The target is a peptidase A2 domain-containing protein.

Target sequence: MALTVRYKKGPKRVYRPYIEVVLCNEDKSKKVACLLDSGADTSFIPRAFAEYLNLNLSAEPEESKGVMGTFETVLSHMTIIVPKARPRIILPVVPVRVPVEDKFDPMFLIGRNGFFDKFEITFREHKREVKLKIVPKRAY

Starting binder sequence: MEDYIIIVYISESMPKKNRIEYLKKLIRFVKRMIKKGVDVKEVIVITDPKDIKRFKDITLEDLLEFLEKLLKKVQ

All structures and binding effects here are model predictions, and experiments might show something different.

The first mutant changes the binder's I to L at position 7, L to P at 26 and K to S at 36. In the starting design, our first parent, strand residue I7 hydrogen-bonds to the target's I90 backbone and nestles among target I89, L91, K118 and I134. On the binder's helix, L26 touches target P92 and V93, and K36 forms a salt bridge with target D27. Predicted affinity decreases sharply, and no reliable complex emerges. Proline lacks the amide hydrogen a helix needs, making it a plausible cause, though not an isolated one.

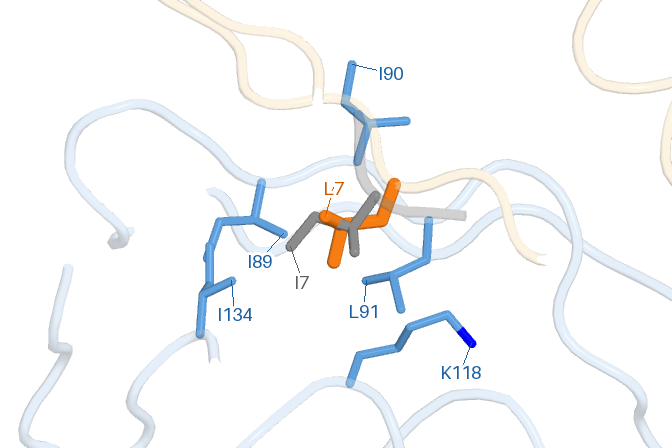
I to L at position 7, with the old side chain gray, the new one orange and target I89, I90, L91, K118 and I134 blue. Dashes in these pictures mark polar contacts in a single prediction; a bond that most other predictions lack is treated as absent in the text.

Next come K to M at position 25, F to V at 29 and I to V at 44. K25 lies against target H77 and V93, F29 against target T79, I90 and P92, and I44, on the second strand, against target I134. The mutant comes out ahead in the prediction and becomes the parent. M25 keeps lysine's partners, V29 retains only P92, and V44 has no lasting contact. Lost contacts hardly explain a gain, but uncharged methionine may suit the surface around V93 better.

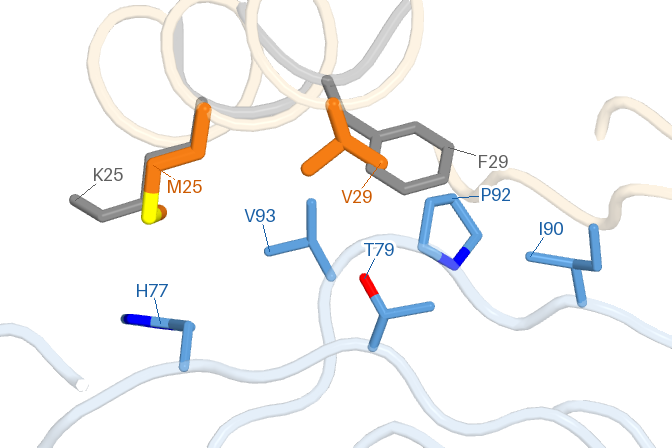
F to V at position 29 and K to M at 25, facing target H77, T79, I90, P92 and V93.

Now take I to M at position 5, I to Y at 7 and R to H at 32. Strand residue I5 touches target P87 and I134, I7 sits in its largely nonpolar site, and helix residue R32 rests on target E26. The combination is predicted to impair binding severely. Backbone pairing survives and H32 adds hydrogen bonds to target E26 and D27, but M5 loses I134 and Y7 loses target I89. Poorer side-chain fit along the strand is a likely reason.

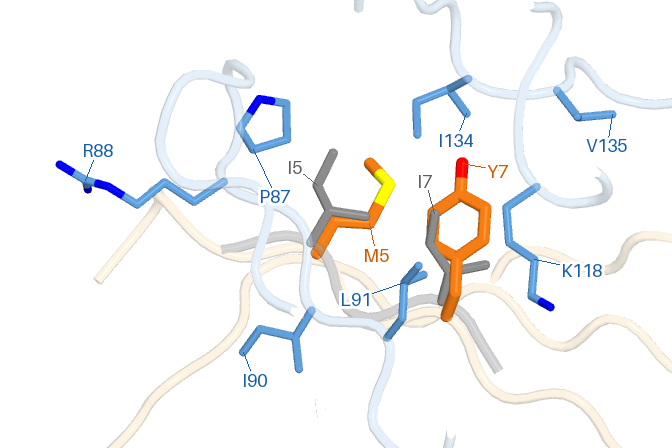
I to Y at position 7 and I to M at 5, near target P87, I90, L91, K118 and I134.

Another mutant combines Y to W at position 22, R to K at 32 and R to Y at 54. From the helix, Y22 contacts target V93 and R32 target E26, while R54, on the third strand, only grazes target I134. This one falls far behind in the prediction. The binder cannot be placed with confidence, so there are no contacts to explain why.

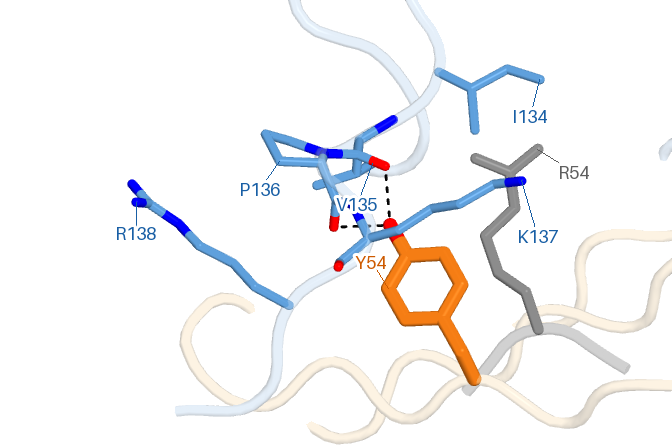
R to Y at position 54, beside target I134 through R138.

Consider Y to S at position 4, I to N at 7 and K to Y at 36. Y4 covers target R88 and I90, I7 reaches target I89, L91, K118 and I134, and K36 pairs with target D27. A large decrease in predicted affinity follows, with no dependable bound structure. Small polar side chains probably make poor replacements for the strand's broad nonpolar contacts, and tyrosine cannot supply the salt bridge.

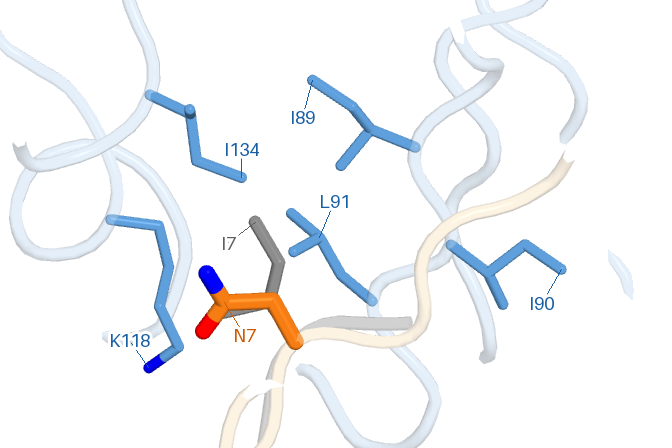
I to N at position 7, among target I89, I90, L91, K118 and I134.

The next substitutions are I to F at position 5, I to V at 7 and I to H at 46. Binder I5 and I7 share target I134, while I7 and the second strand's I46 share target K118. Predicted affinity drops steeply, and the binding geometry is uncertain. These isoleucines may form a closely fitted patch where shape matters as well as hydrophobicity.

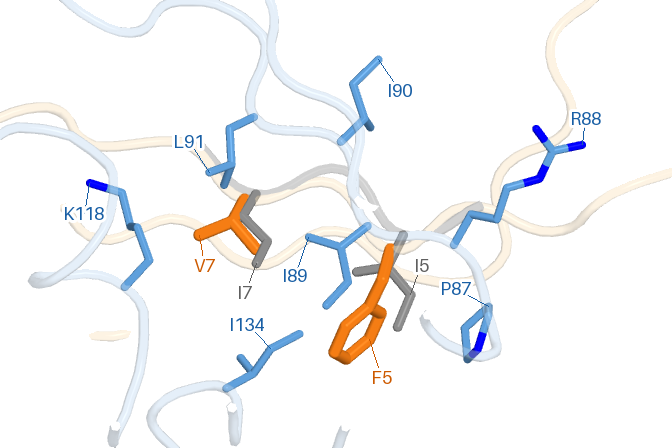
I to F at position 5 and I to V at 7, with target P87 through L91, K118 and I134.

Now pair Y to T at position 22 with R to Y at 54. Y22 leans on target V93, and R54 just reaches target I134. The pair is predicted to impair binding greatly. T22 makes no consistent contact, whereas Y54 meets target I134 and K137 and hydrogen-bonds to the V135 backbone. Binder K56 also ends up near K137, so charge repulsion and the lost helix contact may outweigh the additions.

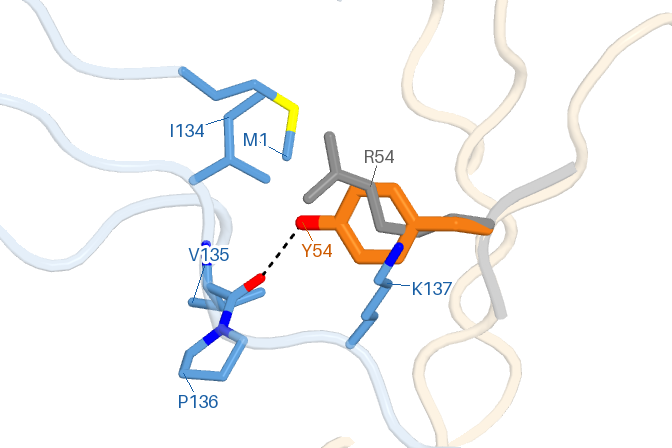
R to Y at position 54, alongside target I134 through K137.

The following mutant carries E to D at position 2, K to R at 50 and R to M at 54. Loop residue E2 lies against target R88 and forms a salt bridge with it, K50's backbone hydrogen-bonds to target R138, and R54 skims target I134. The prediction puts it far behind the parent. D2 keeps only the salt bridge, R50 disengages, and M54 touches target K137. The losses at positions 2 and 50 may both contribute.

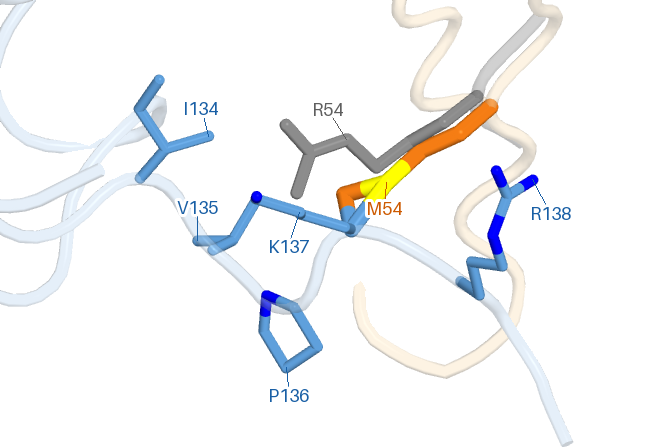
R to M at position 54, with target I134 through R138.

Take E to P at position 2 and R to H at 32, replacing the salt-bridge partner of target R88 and the residue resting on target E26. Predicted affinity increases, and both substitutions pass into the new parent. P2 lies against R88 without a charge pair, while H32 stays on E26 and hydrogen-bonds to its backbone and to target D27. Binder I6 also regains contact with target I90. The new bonds may help, and proline may stiffen the loop leading into the strand.

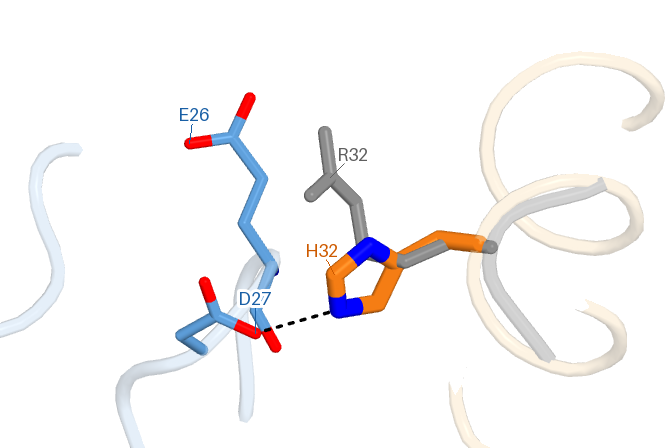
R to H at position 32, opposite target E26 and D27.

On this parent come P to G at position 2, H to R at 32 and K to D at 50. P2 touches target R88, H32 bonds to target E26 and D27, and K50 now has no regular partner. The mutant comes out behind in the prediction. R32 forms a salt bridge with D27 and D50 engages target R138, but G2 scarcely reaches R88. Glycine's flexibility and missing side chain are possible costs.

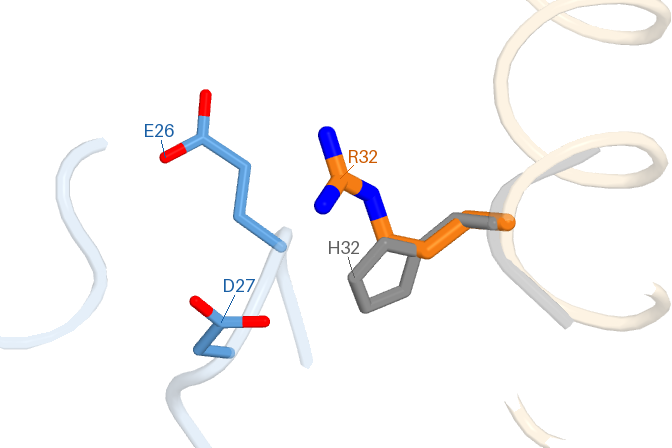
H to R at position 32, opposite target E26 and D27.

Next are L to I at position 26, I to V at 52 and R to L at 54. L26 contacts target P92 and V93, third-strand I52 contacts target V135 and K137, and R54 brushes target I134. Together they are predicted to impair binding. V52 and L54 both make backbone hydrogen bonds with the target's tail at R138, while I26 loses P92. The contacts offer no clear explanation, and added hydrogen bonds evidently guarantee nothing.

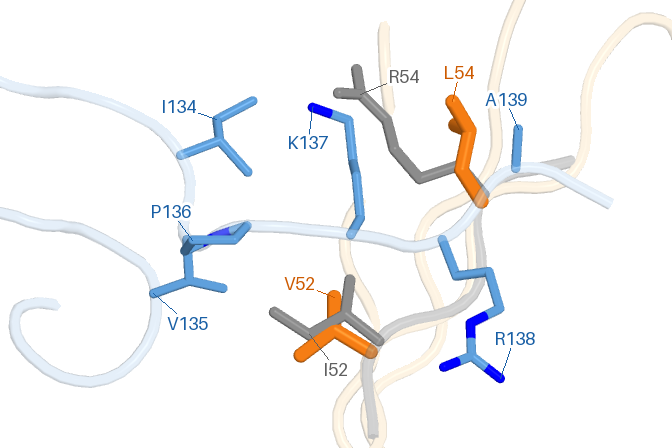
I to V at position 52 and R to L at 54, along target I134 through A139.

Another combination is L to T at position 26, H to R at 32 and R to H at 54. L26 sits on target P92 and V93, H32 bonds to target E26 and D27, and R54 has only its faint contact with target I134. This mutant is predicted to improve binding and is carried forward as the parent. T26 hardly touches leucine's partners, but R32 forms a salt bridge with D27, and H54 rests on target K137 and hydrogen-bonds to the V135 backbone. Binder Y22 also gains a hydrogen bond to target H77. These polar contacts may share the credit.

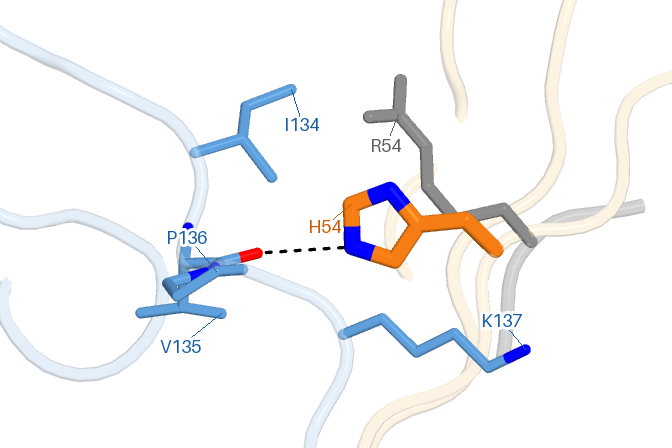
R to H at position 54, beside target I134 through K137.

Consider Y to Q at position 4 with H to W at 54. Y4 now spans target I81, R88 and I90, and H54 holds target V135 and K137. Predicted affinity decreases greatly. Q4 hydrogen-bonds to R88 but loses I81, and W54 contacts target I134 and K137 without the V135 bond. Hydrogen bonds from binder Y22 and I52 disappear too, suggesting a disturbance beyond the substituted sites.

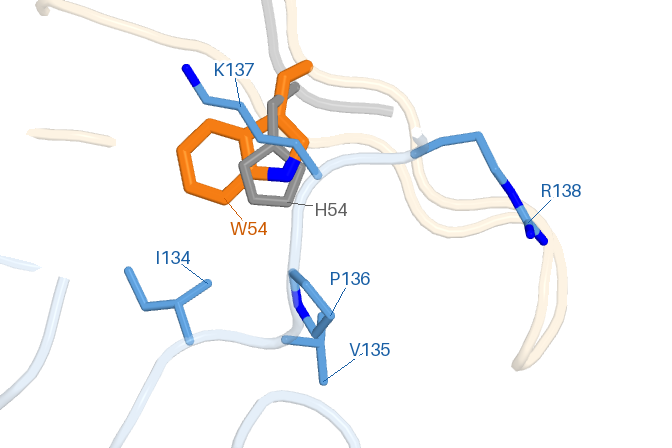
H to W at position 54, near target I134 through R138.

The next mutant has P to E at position 2, K to D at 50 and H to Y at 54. P2 contacts target R88, K50 grazes target R138, and H54 engages target V135 and K137. It trails the parent by a wide margin in the prediction. Yet E2 restores its salt bridge, D50's backbone bonds to R138, and Y54 keeps histidine's contacts while adding target I134. Binder I52 does lose K137, perhaps because the larger ring crowds it, but the contacts explain little of so large a drop.

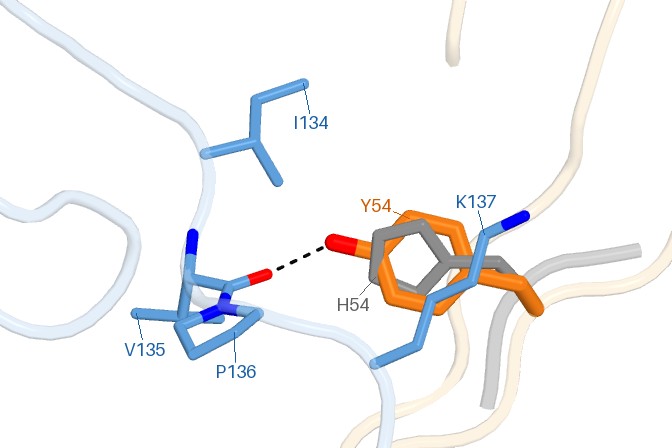
H to Y at position 54, near target I134 through K137.

Now come I to R at position 5, M to L at 25 and K to R at 36. Their target partners are P87 and I134 for I5, H77 and V93 for M25, and D27 for K36. The set is predicted to impair binding heavily. Each new residue keeps those partners, although binder Y22 loses H77 and binder K41 loses P87. Placing arginine's charge against nonpolar P87 and I134 is plausibly costly.

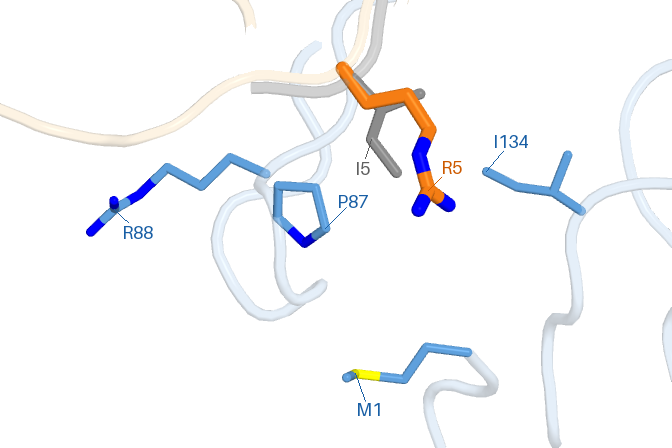
I to R at position 5, with target M1, P87, R88 and I134.

Take D to I at position 3, Y to F at 22 and K to W at 36. Loop residue D3 pairs with the backbone of target R88, Y22 touches target V93 and hydrogen-bonds to H77, and K36 complements target D27's charge. Predicted affinity decreases. I3 keeps the backbone bond and adds target P87, but F22 retains only V93, and W36 scarcely meets D27. Removing the hydroxyl and the positive charge probably costs more than the added contact returns.

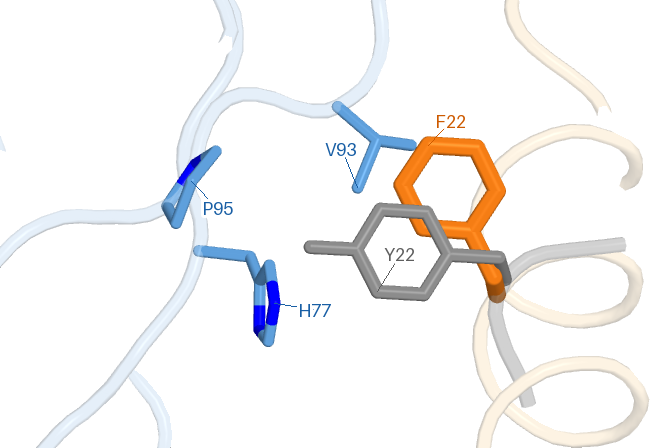
Y to F at position 22, facing target H77, V93 and P95.

A further mutant joins I to Y at position 5, I to V at 7 and R to N at 32. I5 touches target P87 and I134, I7 target I89, L91, K118 and I134, and R32 target E26 and D27. It comes out far behind in the prediction. Y5 adds target M1 and I89, but V7 loses I89 and I134, and N32 makes only glancing contact. The shorter side chains likely leave a gap beside the strand and forfeit a useful salt bridge.

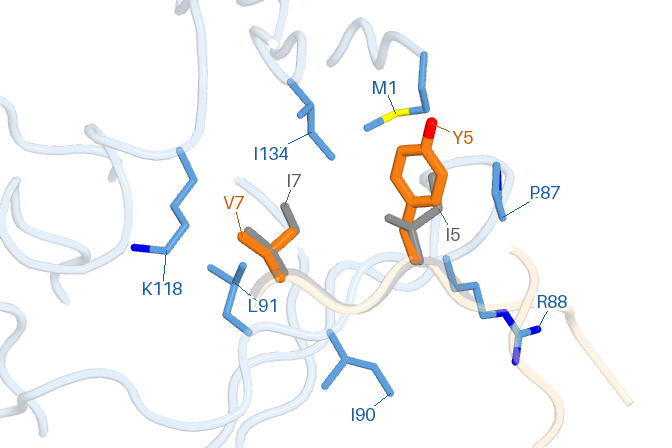
I to Y at position 5 and I to V at 7, near target M1, P87, L91, K118 and I134.

The best design overall is therefore the parent with P2, M25, T26, V29, V44 and H54, and with position 32 back at its original arginine. It comes out far ahead of the start in the prediction, with a confidently modelled interface.

Final binder sequence: MPDYIIIVYISESMPKKNRIEYLKMTIRVVKRMIKKGVDVKEVVVITDPKDIKHFKDITLEDLLEFLEKLLKKVQ

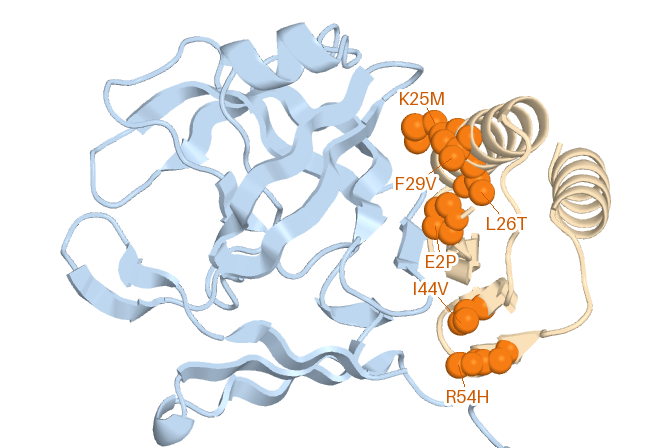
The final complex, with the target pale blue, the binder pale orange and side chains that differ from the start as orange spheres.

The predictions favor a binder whose residues 3, 5 and 7 pair through their backbones with target R88 and I90, with an aromatic Y4 and isoleucines at 5 and 7 covering the nearby nonpolar surface. Proline at 2 suits the preceding loop. On the helix, they favor Y22 and M25 against target H77 and V93, with tyrosine's hydroxyl available for hydrogen bonding, and positive R32 and K36 by target D27. Histidine also serves at 32, and small residues are tolerated at 26 and 29. Farther along, they favor nonpolar I46 on target K118, and I52 and a compact, hydrogen-bonding H54 beside target V135 and K137.

The predictions argue against replacing Y4, I5, I7, Y22 or K36, putting proline in the helix, or using tyrosine, tryptophan, methionine or leucine at 54. Every mutant carries several substitutions, so these preferences are inferred from combinations and remain unproven for any single residue.